The target is acyl carrier protein, a small acidic protein. Its site combines a helical face bearing hydrophobic side chains with neighbouring loops rich in aspartate and glutamate.

Target sequence: MNDYLNELTLLFQEVLENEDINLTEETNANDIDEWDSINHIYLVVEIEKKFNIKFSSSQILEWKNVGDIITSIKEKMK

Starting antibody Fv: VH: QVQLQESGPGLVKPSQTLSLTCSFSGFSPNPDYVNLGWIRQPSGKGLEWLAHIARGGRTDYNPSLKSRLTISKDTSKNQVSLKITSVTAADTAVYFCAHLHKKHLTFRYWGQGTLVTVSS VL: DIQMTQSTSSLSASVGDRVTITCRASQSISNYLNWYQQKPGKAVKLLIYYASFLLSGVPSRFSGSGSGTDYTLTISSLQQEDFATYFCQQGYSVPITFGQGTKLEIK

Modelled complex:
């Protein structure tokens, strides 16, 4: 089971204030209306807080979907 | 495109209730998800947050004014309203409505403001 | 309640100058700090959010920095259209509070 995907789903639901969000690794900003540029940064902030990590600007710019975010979390936690 | 338009009485007499309306459009399809706040600015002065209303009608009020403020949302009309009771000259200000990104309290889009003068 | 202080209420500068506006919070606000621009008769505009992120469409001569309690807005080369009043605002907690504003005037 992908524990990161479940944790991110709850975090997205809270930050974007939409309980209907159900993430897959393929989910991207085009799939969720509330995922705009301001909320993107606040999602990054809350992910960094939750996992006690810091992403580089290059990592954030390279993300295409939630799967890429999970990969970046795993890299930073090791 | 996002639009916010304040509407108010212009002139209100002391001790009366001030009623303001913000009409909004251009947001996501569900108007209940639109979070709006009211901010005021007396002439030549700073900005003072008054209240905001969020999804499901959840509200927060500036505690210094809470007893006099009521914020409400009519999603069928895409409107948010603010009432301020028992007004005095200190309530003379430009009143702005603004769209709030609620989790991190950021005002993304602002209306042009409407001047309300409290005078006899 | 978190007080936001902009120690300079008015600032005179010339086109082309580098201008720095400061903002201090009465407690740490963990970069939940926004900057707004206000011109007379115009809607207030968000410039910078989360201390340092520039809103899309805002000119790159604007930048924000700081952490904890101390934050700055910098305009690297002042343009005629930048003469305005600038407000900081903490987004850390309710009640939402603003700095008193810094009016930037042409010299």

Binder residues carry H: (heavy chain) or L: (light chain), target residues have no prefix, and numbering is sequential along each chain. All structures and binding outcomes here are computed, not measured. Each mutant is built on the baseline, the best design so far.

Q: How would H:Pro29Leu + L:Tyr50Asn change the binder's engagement with the target?

A: It weakens predicted engagement, so the baseline stays. H:Pro29 only grazes Asp33, while L:Tyr50 rests against Tyr42 and Val45. A small, polar asparagine may give up that packing, but the mutant cannot be placed reliably.

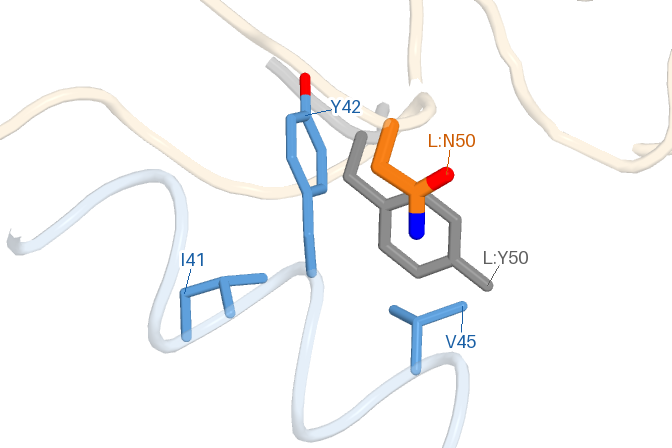
L:Tyr50Asn beside Ile41, Tyr42 and Val45, with the old side chain gray, the new one orange and target residues blue. Only one of the repeated predictions is pictured each time, with dashes for its possible hydrogen bonds; the text follows the consensus of the predictions, so the two can differ.

Q: Could you check whether H:His101Asn + H:His104Phe gives the target a stronger partner than the baseline?

A: No, a weaker one is predicted, and it is dropped. H:His101 brushes Asn39, and H:His104 lies against Tyr42 and Glu46. Without a dependable mutant structure, neither edit can be singled out.

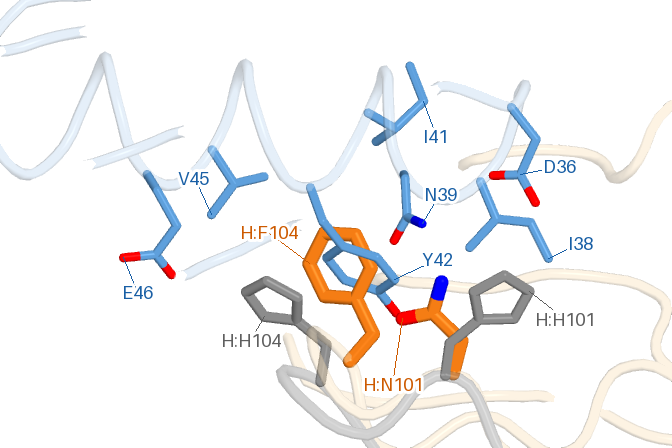
H:His101Asn + H:His104Phe laid onto the baseline pose, near Asn39, Tyr42, Val45 and Glu46.

Q: With H:Lys102Asn + H:His104Val, is binding tightened or loosened?

A: Seemingly neither, as modelled, so the baseline stands. H:Asn102 hydrogen-bonds to Glu17, which the lysine hardly reaches, while the smaller H:Val104 keeps Tyr42 but loses Glu46. Gain and loss may cancel.

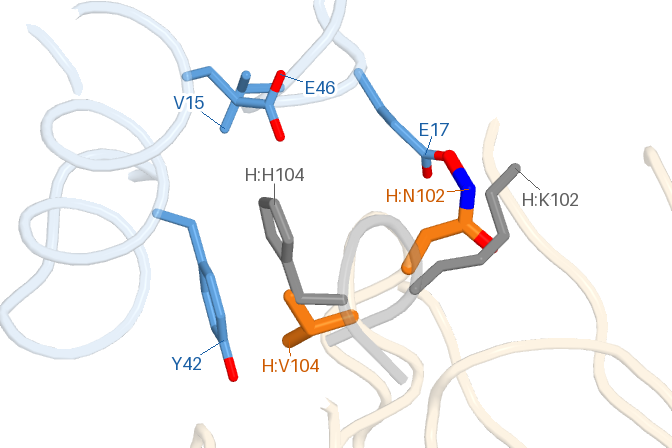
H:Lys102Asn + H:His104Val with Glu17, Tyr42 and Glu46.

Q: Would you expect H:His104Gln + L:Phe53Tyr to loosen the binder's hold?

A: Yes, the predicted hold loosens, and the mutant is set aside. Glutamine removes the ring lying against Tyr42 and Glu46, and tyrosine adds a hydroxyl to the ring touching Ile41. The new contacts are too uncertain to explain the loss.

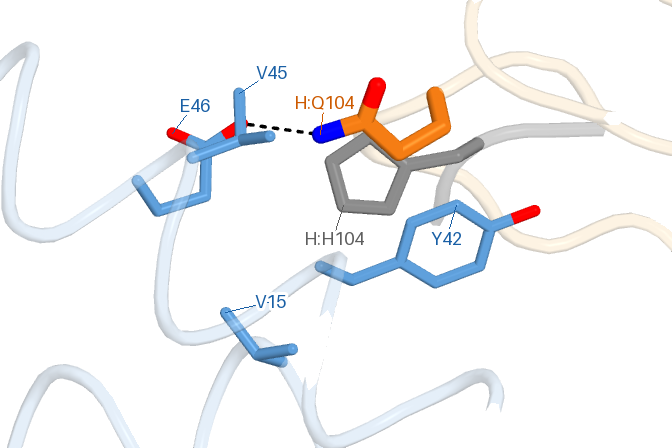
H:His104Gln near Tyr42, Val45 and Glu46.

Q: Would one anticipate H:Lys102Ser + H:Lys103Gln binding less well than the baseline?

A: No, comparable binding is predicted, and the baseline remains. H:Lys103 forms a salt bridge with Glu14 and touches Glu46, whereas glutamine merely rests on Glu14. H:Ser102, like the lysine, skims Glu17. New hydrogen bonds from H:Tyr33 to Asn18 and H:His101 to Asp36 may offset the lost charge pairing.

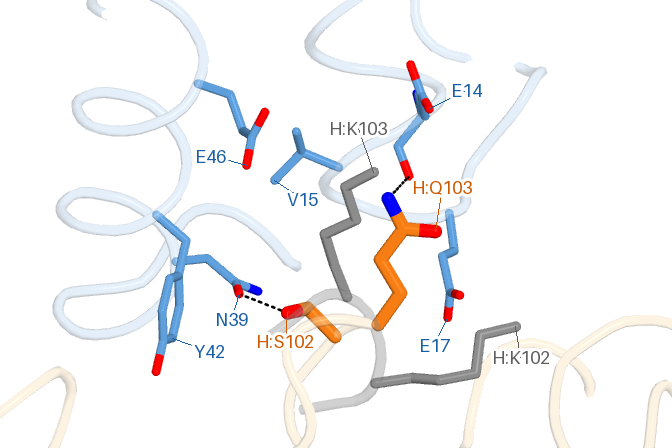
H:Lys102Ser + H:Lys103Gln with Glu14, Glu17 and Glu46.

Q: If we make H:Leu100Val + H:His104Phe, do we lose affinity?

A: No, predicted affinity rises greatly, and this becomes the baseline. H:Phe104 keeps Tyr42 and Glu46 and adds Val45, plausibly because a larger, nonpolar ring suits this helical patch. H:Val100 just reaches Glu17, where leucine has no steady contact. Elsewhere, H:Pro29 meets Asn18 and H:Tyr33 meets Glu19 and Asp20, though H:Asn35 loses its hydrogen bond to Glu17. The same phenylalanine fares worse alongside H:His101Asn, so the accompanying edit matters.

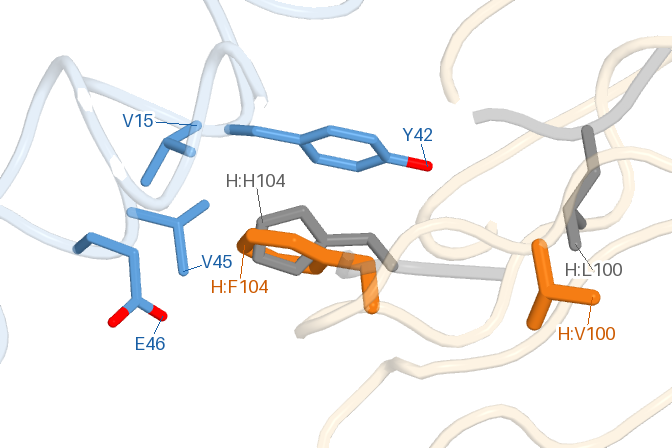
H:Leu100Val + H:His104Phe with Tyr42, Val45 and Glu46.

Q: How would H:Lys103His + L:Tyr50Ile change engagement?

A: It sharply weakens predicted engagement and is discarded. H:Lys103 now forms salt bridges with both Glu14 and Glu46; the shorter, mostly neutral histidine keeps only Glu14, through packing and a hydrogen bond. L:Ile50 touches Tyr42 instead of Val45. Loop contacts with Asn18 and Asp20 also go, although H:Asn35 regains Glu17.

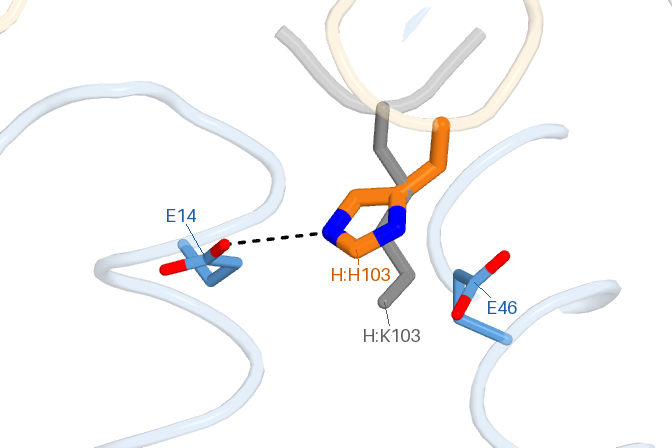
H:Lys103His with Glu14 and Glu46.

Q: Could you check whether H:Val100Asp + H:Lys102Tyr makes a stronger partner?

A: No, a much weaker one is predicted, so the baseline holds. H:Asp100 grazes Glu17 as valine does, while H:Tyr102 loses the lysine's faint contact there. The binder shifts, parting H:Tyr33 from Asp20 and costing H:Arg55 its packing against Glu19. Adding a negative charge while removing a positive one probably suits this acidic surface poorly.

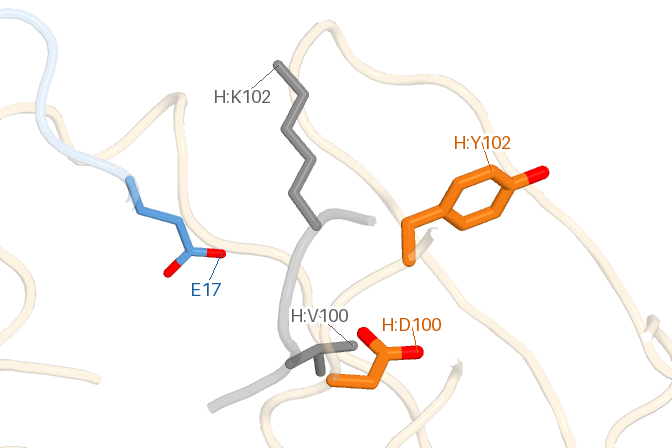
H:Val100Asp + H:Lys102Tyr near Glu17.

Q: With H:Asn35Leu + L:Asn34Phe, is binding tightened or loosened?

A: Loosened greatly, by the look of the prediction, and neither edit is kept. H:Asn35 lightly touches Glu17 and L:Asn34 Tyr42; their replacements make no lasting contact. The binder moves, perhaps to accommodate the added bulk. H:His101 gains Ile38 and Asn39, and H:Lys102 settles against Glu17, but contacts with Asn18 and Glu19 are lost.

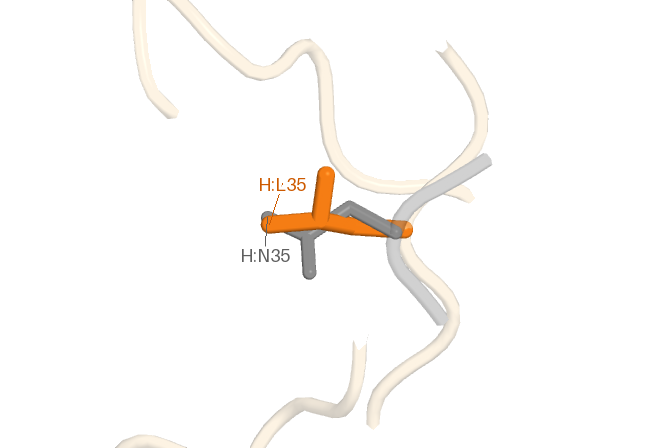
H:Asn35Leu, with the old binder laid onto the new pose.

Q: Would you expect H:Pro29Gln + L:Phe53Tyr to loosen the hold?

A: No, it tightens the modelled hold, and both edits join the baseline. H:Gln29 keeps Asn18 and adds packing and a backbone hydrogen bond with Glu34. H:Ser28 gains Asp33 and a hydrogen bond to Glu34, and H:Asn35 bonds to Glu17 again. L:Tyr53 sits on Ile41 as phenylalanine does. Removing the rigid proline may let the heavy-chain loop fit more closely.

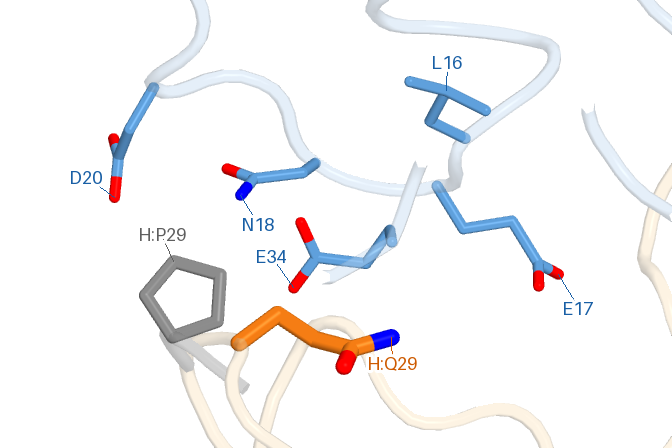
H:Pro29Gln near Asn18, Asp20 and Glu34.

Q: Would one anticipate H:Gln29Pro + H:Arg108Lys binding less well?

A: Yes, far weaker binding is predicted, and the baseline is retained. Proline keeps Asn18 but loses Glu34, while H:Ser28 leaves Asp33 and H:Asn35 loses its Glu17 bond. H:Lys108 preserves arginine's salt bridge with Asp36 and contact with Ile38, which makes proline the likelier cause.

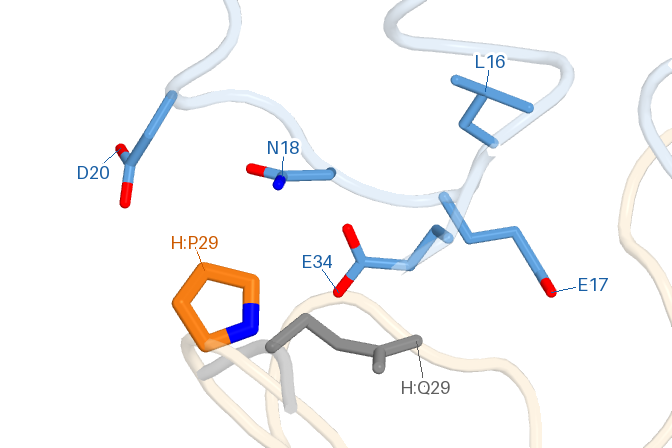
H:Gln29Pro near Asn18, Asp20 and Glu34.

Q: If we make L:Tyr50Ile + L:Tyr53Thr, do we lose affinity?

A: Yes, computed affinity falls steeply, so both tyrosines stay. L:Ile50 again trades Val45 for Tyr42, and L:Thr53 still touches Ile41. Smaller, branched side chains probably cover this hydrophobic face less fully than aromatic rings.

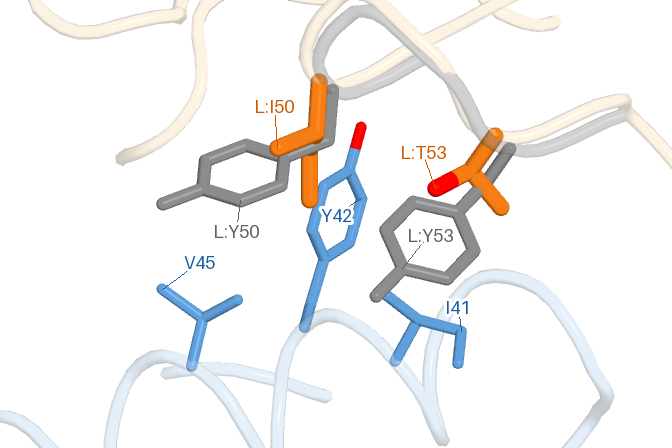
L:Tyr50Ile + L:Tyr53Thr with Ile41, Tyr42 and Val45.

Q: How would H:Tyr33Val + H:Phe104Val change engagement?

A: It greatly weakens modelled engagement and is dropped. H:Tyr33 spans Asn18, Glu19 and Asp20, hydrogen-bonding to the last, and valine appears too short to reach them. H:Val104 keeps Tyr42 but gives up Val45 and Glu46. H:Gln29 and H:His101 also lose loop contacts, while L:Tyr32 gains a hydrogen bond to Glu46.

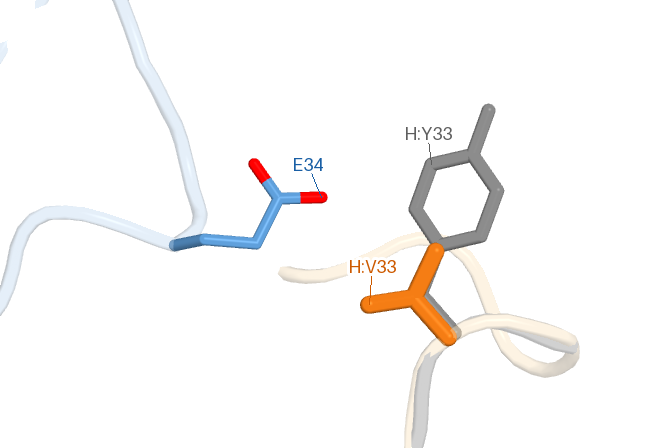
H:Tyr33Val with Glu34, the old binder laid onto the new pose.

Q: Could you check whether H:Arg55Lys + L:Leu33Phe gives the target a stronger partner?

A: Yes, a stronger partner is predicted, and it becomes the baseline. H:Lys55 packs against Glu19 and forms a salt bridge with it, just as arginine does. Neither L:Leu33 nor L:Phe33 steadily touches the target. The contacts do not explain this gain.

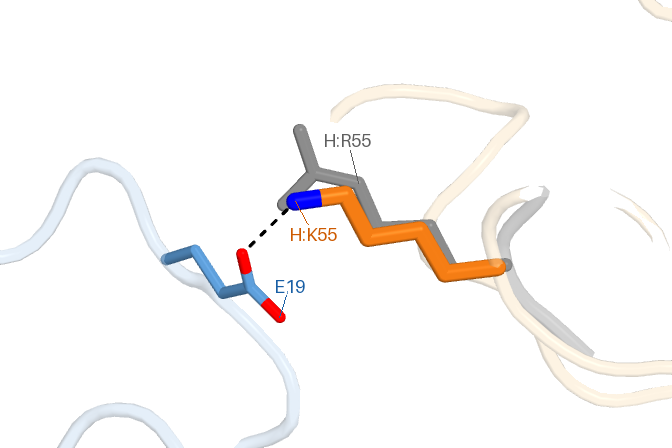
H:Arg55Lys beside Glu19.

Q: With H:His101Phe + H:Phe104Trp, is binding tightened or loosened?

A: Much loosened, going by the prediction, so the baseline stays. H:His101 hydrogen-bonds to the Val15 backbone and nestles among Val15, Glu17 and Tyr42. A phenylalanine side chain cannot make that bond, and tryptophan may be too bulky where H:Phe104 meets Tyr42, Val45 and Glu46. Both reasons are tentative, since the mutant has no reliable placement.

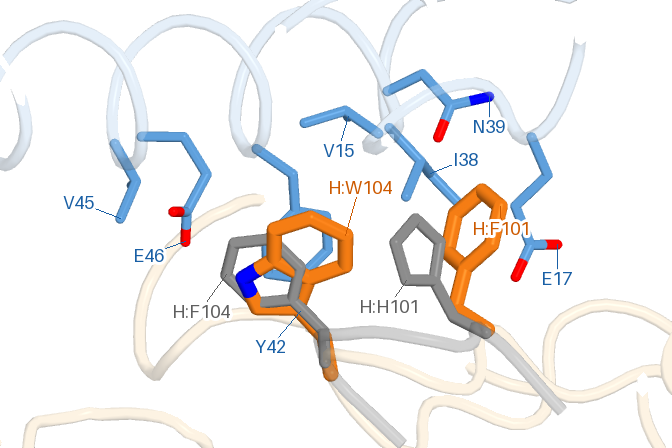
H:His101Phe + H:Phe104Trp with Val15, Glu17, Tyr42, Val45 and Glu46.

The best design carries H:Pro29Gln + H:Arg55Lys + H:Leu100Val + H:His104Phe + L:Leu33Phe + L:Phe53Tyr. It is predicted to bind far better than the start, with a confidently modelled interface.

Final sequence: VH: QVQLQESGPGLVKPSQTLSLTCSFSGFSQNPDYVNLGWIRQPSGKGLEWLAHIAKGGRTDYNPSLKSRLTISKDTSKNQVSLKITSVTAADTAVYFCAHVHKKFLTFRYWGQGTLVTVSS VL: DIQMTQSTSSLSASVGDRVTITCRASQSISNYFNWYQQKPGKAVKLLIYYASYLLSGVPSRFSGSGSGTDYTLTISSLQQEDFATYFCQQGYSVPITFGQGTKLEIK

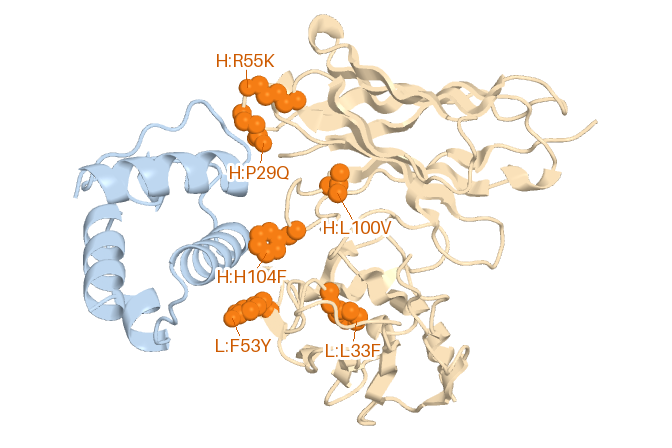
The whole final complex, with the target pale blue, the binder pale orange and side chains that differ from the start as orange spheres.

What this target wants must be inferred, since every edit comes paired. On the helical face of Ile38, Ile41, Tyr42 and Val45, the predictions favor aromatic cover from H:Phe104, L:Tyr49, L:Tyr50 and L:Tyr53. Around it, they favor positive charges facing acids: H:Lys103 at Glu14 and Glu46, H:Lys55 at Glu19 and H:Arg108 at Asp36, although a mutant with H:Gln103 matches the start. Along the loops and the adjoining helix end, they favor hydrogen bonding: H:Ser28 and H:Gln29 with Glu34, H:Tyr33 with Asp20, H:Asn35 and H:His99 with Glu17, and H:His101 with the Val15 backbone.

The predictions disfavor mutants that shrink the contacting aromatic residues, restore H:Pro29, replace H:His101, put an acid near Glu17, or swap H:Asn35 and L:Asn34 for bulky hydrophobic residues.